The target here is an ABM domain-containing protein from Rhodobacterales, and the binder is a nanobody. The site poses a mixed chemical problem. Helices present greasy side chains (L65, A66, A69, M74, F77, L81), and neighbouring strands add I10 and I91. Threaded among these are positive charges: R70, R78, R89 and K93, with D75 as a nearby acid. A binder has to cover the hydrophobic patches without leaving the arginines poorly matched. The structures and the direction of every change in binding described here were computed, and no measurement has confirmed them.

Target sequence: MDVLVVTGVIEVAPEDAETFRVAAARAAKATRSDDEGCLLYAFYEDVEKPGTFRVYEEWRDEEALAAHARAPHMDTFRNALSDVEILRREIGKHDGMNPRGLTD

Starting nanobody: QVQLVESGGGLVQPGGSLRLSCAASRSLSDDSYMGWYRQAPGKERESVASHSSKGPIYYADSVKGRFTISRDNAKNTVYLQMNSLKPEDTAVYYCTTFSVTGIPASWGQGTQVTVSS

The two are predicted to dock like this:
């Protein structure tokens, strides 16, 4: 199944990392629960760089991703981040297709 | 870093109109959303409207039919036309940008709108 992959890096100021962790966890849970067409959604914190996060998302199509961006829980997420200093944000999307196991 | 500057706030009587502007310091991609949020005293910030040149326009239920968002890409500016204003529209109005991922790039400093007799 072809999917739309969204992934990237978000780096926040060290003093804001806990605020981001809490907000991101809530956003991810709500996204998996409420967003039609969400196939995978998670945040990961870099074990070597606390306060640096990656997001990995898989979406059925562009329409599902666009609806997600404007969902009520994403408004909540954006509000929770209004006082968080985001130092770097590098997120992109690409088509993922024909996944293969490592032995294929 | 994108800087956002809101303007156009002020004092207006109930039933009146105001037009807010939010100017971005540089060009944004067609996939970027520019949105208006507001925060009344003692309340949490809430979304009002958002616009992307390629995506659908969103309005909060409380403002549908009264507010109109528009975007001028040549000027990197988004506008909020607010008609039939009510006292409950009194708030500081903030502009933000976000991508299709929903993560905000930056926030403006806000412009005060006061609707009072």
């Amino acid at each position: 199944m072809d999917v739309l992959v969204v992934t990237g890096v978000i780096e926040v100021a060290p003093e804001d990392a806990e605020t981001f962790r809490v907000a991101a966890a809530r956003a991810a849970k709500a996204t998996r629960s409420d967003d039609e067409g969400c196939l995978l959604y998670a945040f990961y914190e870099d074990v070597e760089k606390p306060g640096t996060f990656r997001v990995y998302e898989e979406w059925r199509d562009e329409e599902a991703l666009a609806a997600h961006a404007r969902a009520p829980h994403m408004d909540t997420f954006r509000n929770a981040l209004s006082d968080v200093e985001i130092l770097r944000r590098e997120i992109g999307k690409h088509d993922g297709m024909n996944p293969r196991g490592l032995t294929d | 870093q994108v800087q956002l500057v809101e303007s156009g706030g002020g004092l207006v009587q109930p039933g009146g109109s105001l037009r807010l502007s939010c100017a971005a310091s540089r060009s944004l991609s067609d996939d970027s959303y520019m949105g208006w949020y507001r925060q009344a005293p003692g309340k949490e910030r809430e979304s009002v409207a958002s616009h992307s040149s390629k995506g659908p326009i969103y309005y909060a239920d409380s403002v549908k039919g009264r507010f109109t968002i528009s975007r001028d890409n040549a000027k990197n500016t988004v506008y909020l036309q607010m008609n039939s204003l009510k006292p409950e529209d009194t708030a500081v109005y903030y502009c933000t940008t976000f991508s299709v991922t929903g993560i905000p790039a930056s926030w403006g400093q806000g412009t005060q709108v006061t609707v009072s007799s």

Binder residues are numbered straight along the chain, not by an antibody scheme. In the starting model, CDR3 does most of the work. F98 lies against target R78, V100 against L65, and P104 against R78 and L81. I103 covers I10 and R89, and its backbone hydrogen-bonds to R89; the backbone of G102 does the same to R78. Y33 in CDR1 and Y58 in CDR2 both rest on R70. From the framework, Y37 hydrogen-bonds to D75 and R78, S47 hydrogen-bonds to D75, R45 meets N79, and W107 covers R78 and S82.

The first step tests V100T+T101V, which swaps the polar and greasy character of two neighbouring CDR3 residues. The pair is predicted to be harmful, and the working design stays as it was. T100 still touches L65 and adds A69, while V101 rests on I91, where T101 had only slight contacts. But the binder shifts, and the backbone hydrogen bonds from R45 to N79 and from G102 to R78 disappear. Those losses probably outweigh the small gains.

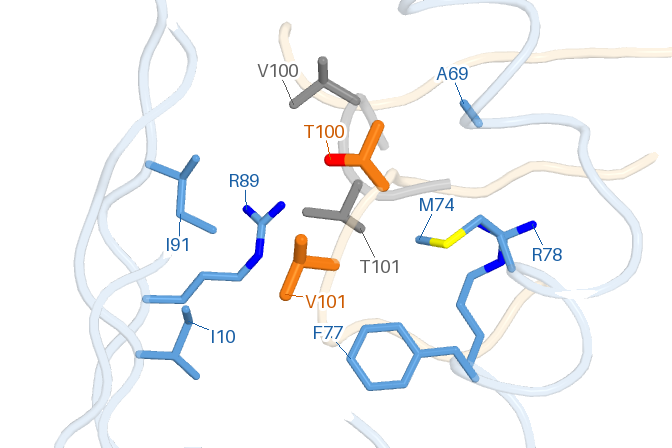
V100T and T101V, with the old side chains in gray, the new ones in orange and target residues including I10, A69, R78 and I91 in blue, the old binder being laid onto the new pose. These views use one predicted model apiece and draw its polar contacts as dashes; some don't hold up in repeat predictions, and the text doesn't count them.

The next step combines P56I in CDR2 with G102D and I103V in CDR3. The modelled interface deteriorates badly, so the mutations are dropped. P56 has no lasting contact with the target, whereas G102 and I103 supply backbone hydrogen bonds to R78 and R89. The variant has no dependable modelled placement, so its new contacts cannot be read, and the three mutations cannot be told apart.

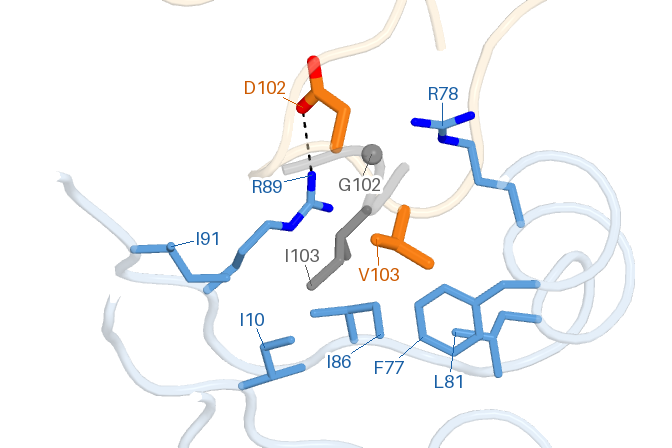
G102D and I103V, drawn with target residues including I10, R78, L81 and R89.

Y33N+Y58R+I103H changes all three CDRs at once. Predicted affinity decreases sharply, and the working design is kept. Both tyrosines sit on target R70, and I103 covers I10 and R89. One likely problem is charge: R58 would bring a second positive group towards R70. The placement is again unreliable, and no single mutation can be blamed.

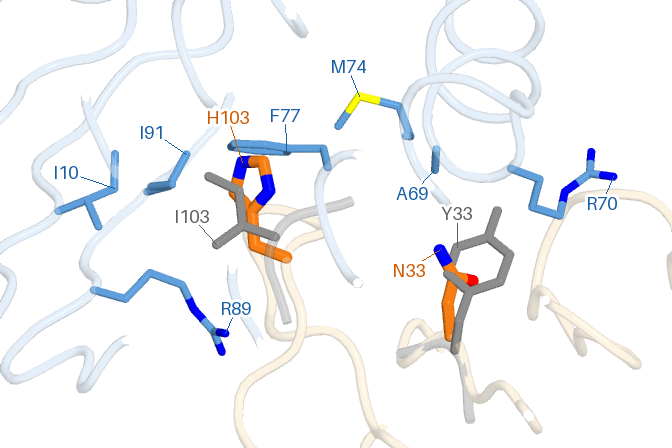
Y33N and I103H, laid onto the earlier design's pose, with target residues including I10, A69, R70 and R89.

G102D+P104F puts an acid and a large aromatic ring on either side of I103. It is predicted to be strongly harmful, and neither mutation is carried forward. In the working design, the backbone of G102 bonds to R78 and P104 lies against R78 and L81. Phenylalanine is much bulkier than proline, so crowding is a possible cause, but the model does not settle where the new side chains go.

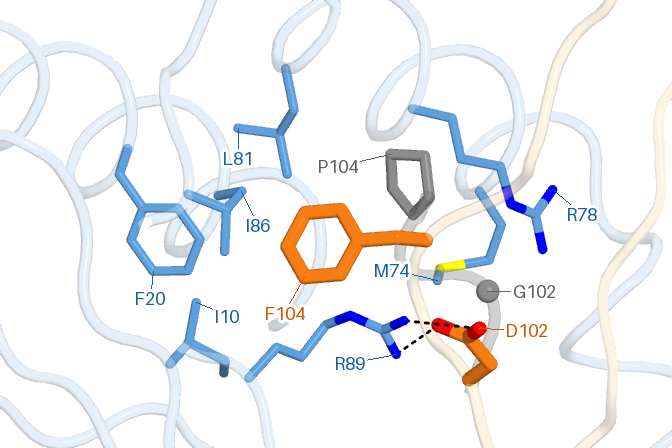
G102D and P104F, with target residues including I10, F20, R78, L81 and R89.

F98L+V100I+P104G alters three side chains that all touch the target. Predicted affinity is far lower, and the working design does not change. F98 covers R78, V100 covers L65, and P104 reaches both R78 and L81. Glycine has no side chain with which to replace that last contact, which may contribute. The separate effects of L98 and I100 remain unknown.

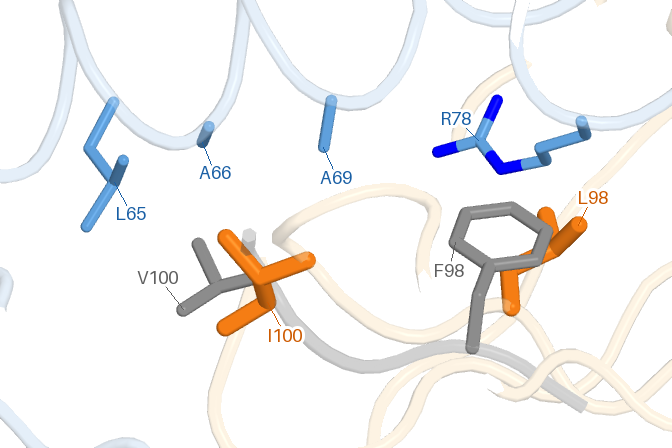
F98L and V100I, with target residues L65, A66, A69 and R78.

G102P is a single mutation in the middle of CDR3. The modelled interface deteriorates, though less drastically than in the step before, and glycine stays. G102 contributes through its backbone, which hydrogen-bonds to target R78. Proline is far more rigid than glycine, so the loop may no longer be able to make that bond.

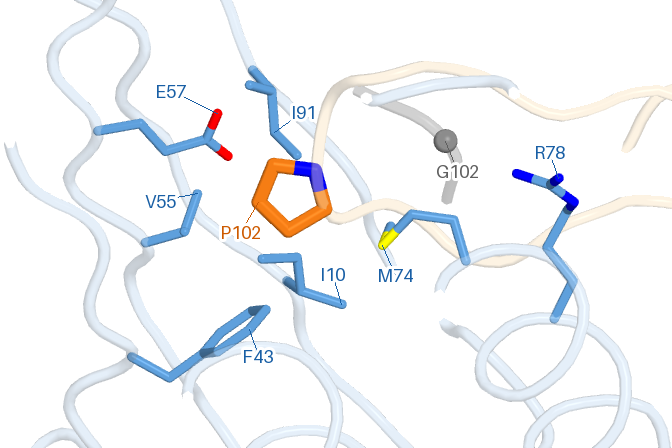
G102P, laid onto the earlier design's pose, with target residues including I10, F43, M74, R78 and I91.

P56G+F98H+V100T pairs a CDR2 change with two in CDR3. This is predicted to be very harmful, and all three are set aside. P56 makes no lasting contact, but F98 lies on R78 and V100 on L65. Histidine and threonine are both more polar than the residues they replace, a plausible disadvantage beside a greasy patch, although the trio does not show which matters.

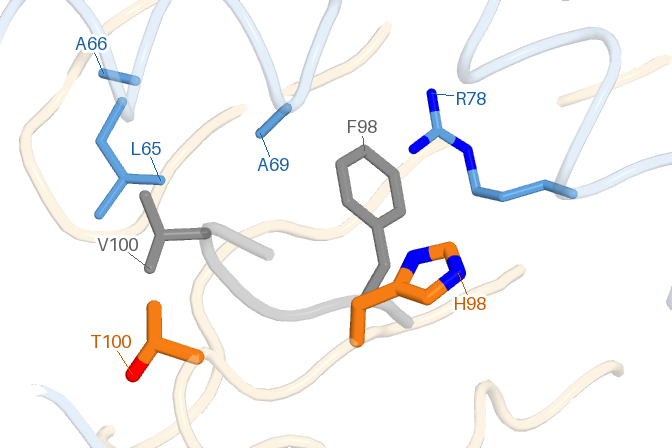
F98H and V100T, laid onto the earlier design's pose, with target residues L65, A66, A69 and R78.

P104Y stands alone, replacing a compact proline with a large aromatic residue that carries a hydroxyl. Predicted affinity falls steeply, and P104 is retained. The proline touches R78 and L81. Tyrosine's extra bulk is the likeliest difficulty in this loop, but its modelled position is too uncertain to show a clash.

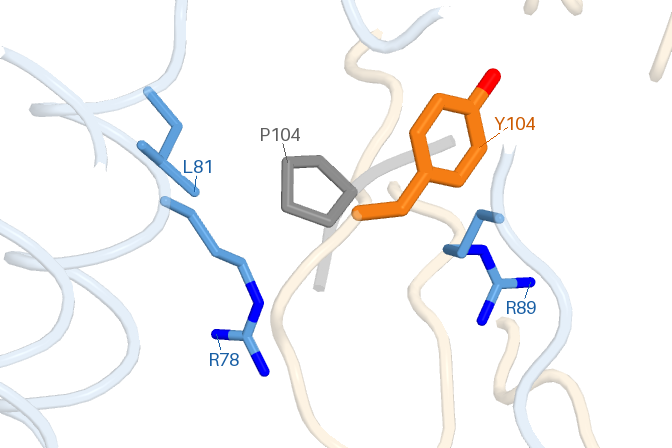
P104Y, with target residues R78, L81 and R89.

P56R+T101V joins a new positive charge in CDR2 to a greasier residue in CDR3. The result is predicted to be far worse, and the working design stands. P56 has no lasting contact to lose, and T101 only grazes V6, H68, M74 and I91. The contacts therefore do not explain so large a drop. V101 also appeared in the losing pair of the first step, but it has not been tested alone.

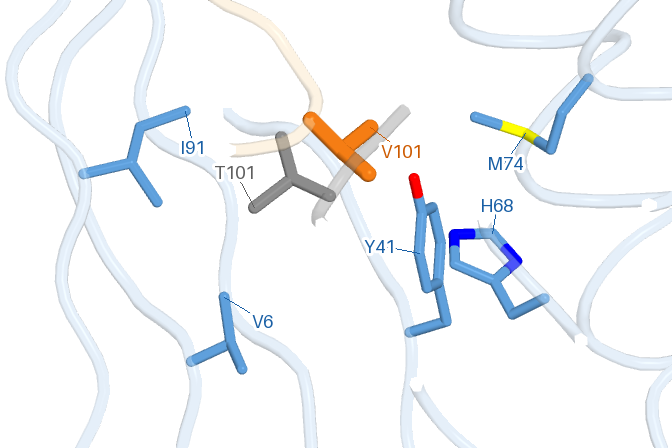
T101V, laid onto the earlier design's pose, with target residues V6, Y41, H68, M74 and I91.

G102D+I103V+P104F rewrites three consecutive CDR3 residues. The trio is predicted to be helpful, and it enters the working design. The binder shifts, and D102 forms a salt bridge with target R89 while also touching I91. V103 moves onto A69 and M74, its backbone bonding to R78. F104 reaches a broad greasy group, including I10, F20, F77, L81 and I91, and its backbone bonds to R89. Earlier, D102 failed with V103 when P104 was kept (and P56I was present), and it failed with F104 when I103 was kept. The gain thus seems to belong to the combination, with an acid matched to an arginine and greasy neighbours on either side of R89.

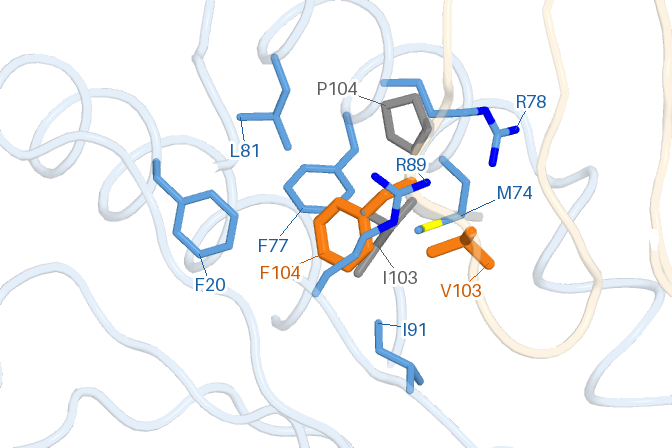
G102D's partners I103V and P104F, with target residues including F20, M74, F77, L81 and R89.

V100T returns, this time by itself and in the new loop. It is predicted to be harmless, neither gaining nor losing noticeably, and the working design keeps V100. Valine touches L65 and A66; threonine holds both and adds A69. The two side chains are similar in size, which probably explains why the exchange is tolerated.

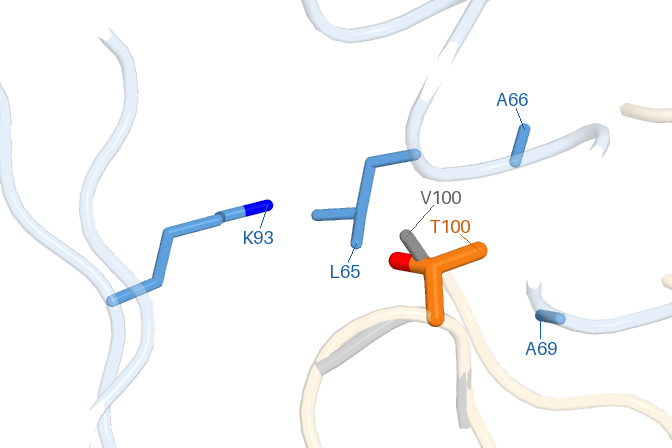
V100T, with target residues L65, A66, A69 and K93.

Y33F+S99D+V103I changes CDR1 and two CDR3 positions. Predicted affinity drops heavily, and none of the three is adopted. Y33 rests on R70, S99 merely grazes A69, and V103 covers A69 and M74. I103 beside D102 and F104 had already failed in the original framework, so the extra bulk at 103 is a reasonable suspect. F33 and D99 may still share the blame.

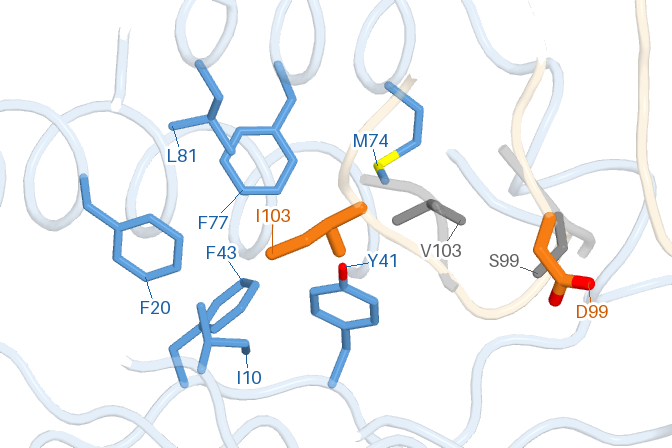
S99D and V103I, with target residues including I10, F20, M74, F77 and L81.

D102Y+V103Y+F104V revisits the three rewritten positions. The modelled interface is much worse, and the working design remains in place. D102 has a salt bridge with R89 to lose, and uncharged tyrosine cannot replace it. V103 and F104 also give up established greasy contacts, so this step says little about V104 in its own right.

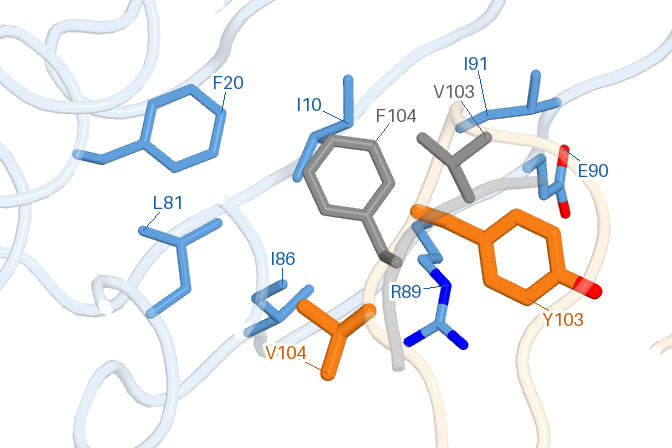
V103Y and F104V, laid onto the earlier design's pose, with target residues including I10, F20, L81, R89 and I91.

Y33F+P56A+F104P touches each CDR once. It is predicted to be severely harmful, and the working design is unchanged. F104 has the broadest greasy contact in the interface, spanning I10, F20, F43, F77, L81, I86 and I91. Proline is smaller and probably cannot cover as much. Y33F could contribute as well, while P56 has no lasting contact to lose.

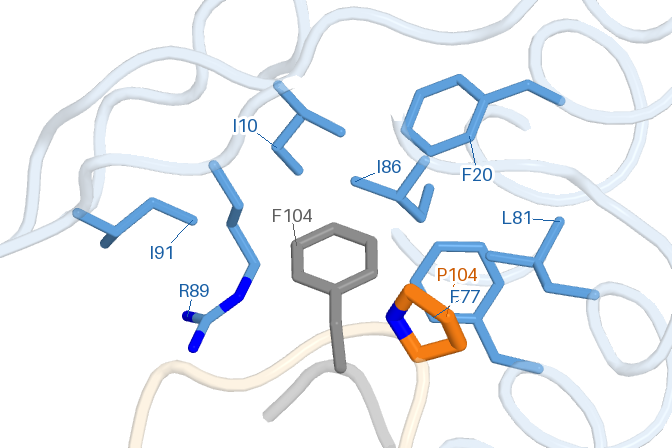
F104P, with target residues including I10, F20, F77, L81 and R89.

V100T+F104W combines the threonine already seen with a still larger aromatic residue. Predicted affinity is far lower, and neither is carried forward. Because V100T alone was harmless in this same design, suspicion falls on W104. It keeps most of F104's greasy contacts but loses I86 and the backbone hydrogen bond to R89. D102 and T101 also lose touch with I91. A new salt bridge from binder D31 to target K93 does not rescue the design. Tryptophan is probably too large here.

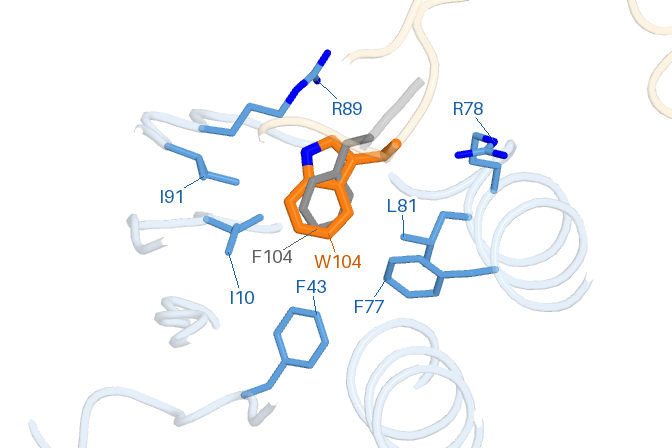
F104W, with target residues including I10, F43, F77, L81, R89 and I91.

Y33I+F98V replaces two aromatic residues with branched aliphatic ones. The change is predicted to be very damaging, and both aromatics stay. Y33 lies on R70, and F98 on A69 and R78. Aromatic rings often sit well against arginine, and losing two of them may be costly, though the pair does not reveal which loss weighs more.

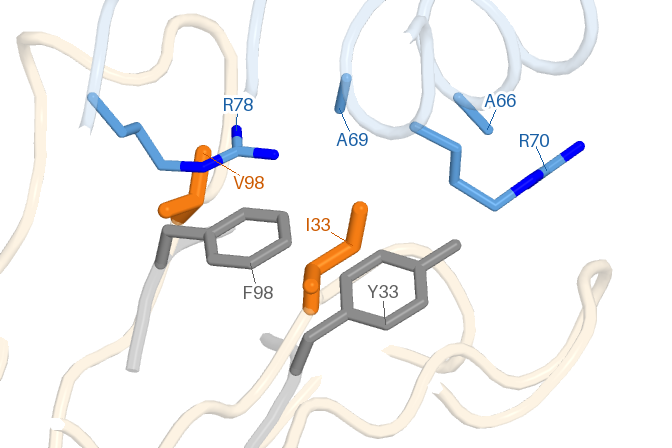
Y33I and F98V, with target residues A66, A69, R70 and R78.

K54D+I57G alters CDR2, turning a positive charge negative and removing a greasy side chain. The modelled interface improves, and both mutations join the working design. Neither position has a lasting contact with the target before or after. The contacts therefore do not explain the gain, and it cannot be divided between D54 and G57.

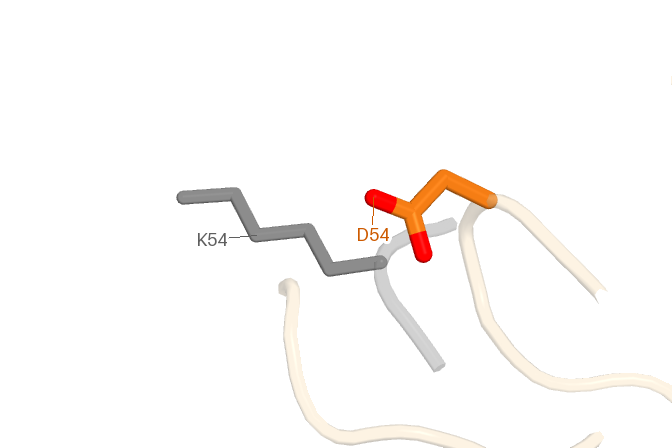
K54D, with no target residue close enough to be drawn.

Y33R tests the CDR1 tyrosine alone. It is predicted to be strongly harmful, and Y33 is kept. In the working design, Y33 both hydrogen-bonds to R70 and rests against it. Arginine would place a positive charge near another positive charge, and repulsion is the simplest inference.

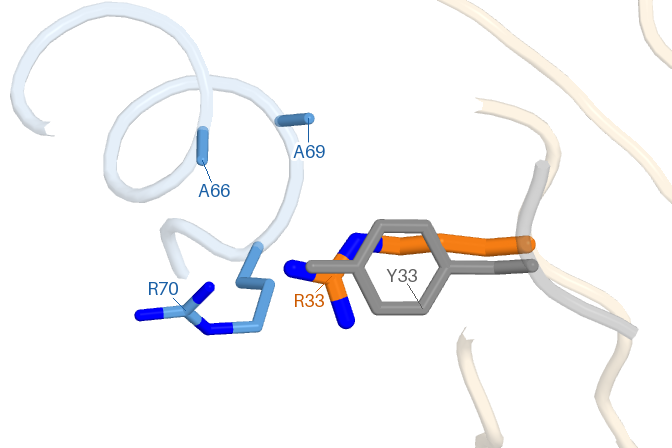
Y33R, laid onto the earlier design's pose, with target residues A66, A69 and R70.

F104I trims the aromatic ring to a branched aliphatic side chain. Predicted affinity increases, and I104 replaces F104 in the working design. I104 keeps I10, F77, L81 and R89, but gives up F20, F43, I86, I91 and the backbone hydrogen bond to R89. T101 gains contact with K93. Fewer contacts accompany a better prediction, perhaps because the smaller greasy side chain fits with less strain.

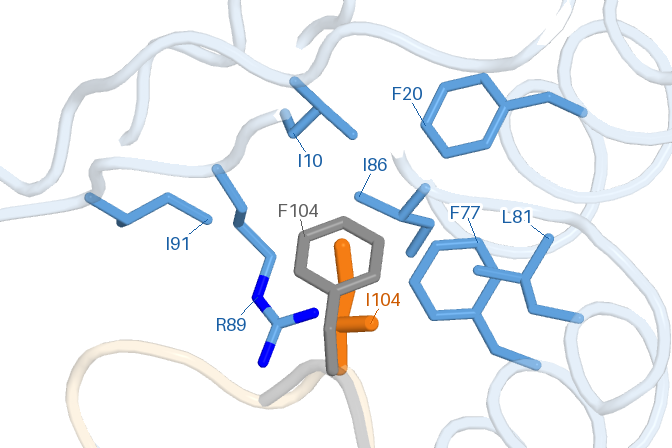
F104I, with target residues including I10, F20, F77, L81, I86 and R89.

This is the best design overall. It carries K54D, I57G, G102D, I103V and P104I relative to the start, and its predicted affinity is much higher.

Final nanobody: QVQLVESGGGLVQPGGSLRLSCAASRSLSDDSYMGWYRQAPGKERESVASHSSDGPGYYADSVKGRFTISRDNAKNTVYLQMNSLKPEDTAVYYCTTFSVTDVIASWGQGTQVTVSS

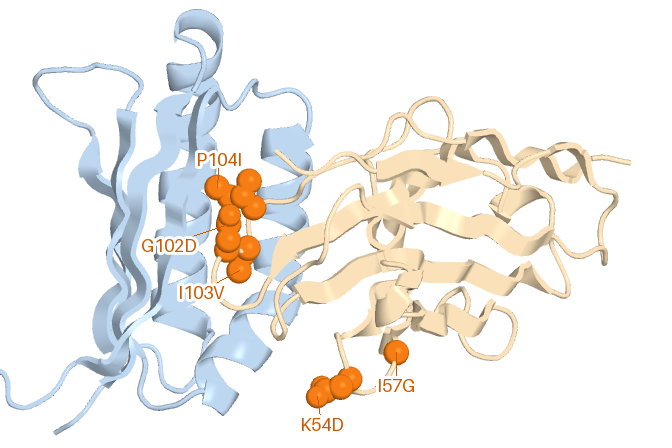
The whole final complex, with the target in pale blue, the binder in pale orange and the side chains that differ from the start as orange spheres.

What this target wants, as far as the predictions go, is a compact greasy CDR3 with one well-placed acid. Position 104 faces I10, F77 and L81 and favors a medium-sized aliphatic residue. Isoleucine is preferred to phenylalanine, tryptophan appears too large, and tyrosine fails in the original loop. Proline and glycine there appear only in losing groups or in the weaker start, and valine has had no fair test.

Position 102 favors aspartate, which pairs with R89, but only in the right company: it succeeds with V103 and a suitable greasy residue at 104. Proline at 102 is harmful in the original loop. Position 103 favors valine, which sits on A69 and M74. Isoleucine there loses beside D102 and F104, while histidine and tyrosine appear only in losing combinations.

At 33, the predictions favor keeping tyrosine against R70. Arginine is clearly disfavored; asparagine, phenylalanine and isoleucine also lose, though always alongside other mutations. F98, over A69 and R78, is best left aromatic, with the same caution about combined changes. Position 100, near L65 and A66, accepts valine or threonine in the improved loop. T101 is safer unchanged, since valine appears in two losing pairs but never alone.

Away from the contacts, D54 and G57 help as a pair for reasons the model does not show. Changes at P56 have appeared only in losing groups, so they offer no clear lesson. The broader advice is to match R89 with an acid, keep added positive charge away from R70, and favor fit over sheer size in the greasy pocket. Neighbouring CDR3 residues are best changed together, because the value of one depends on the others.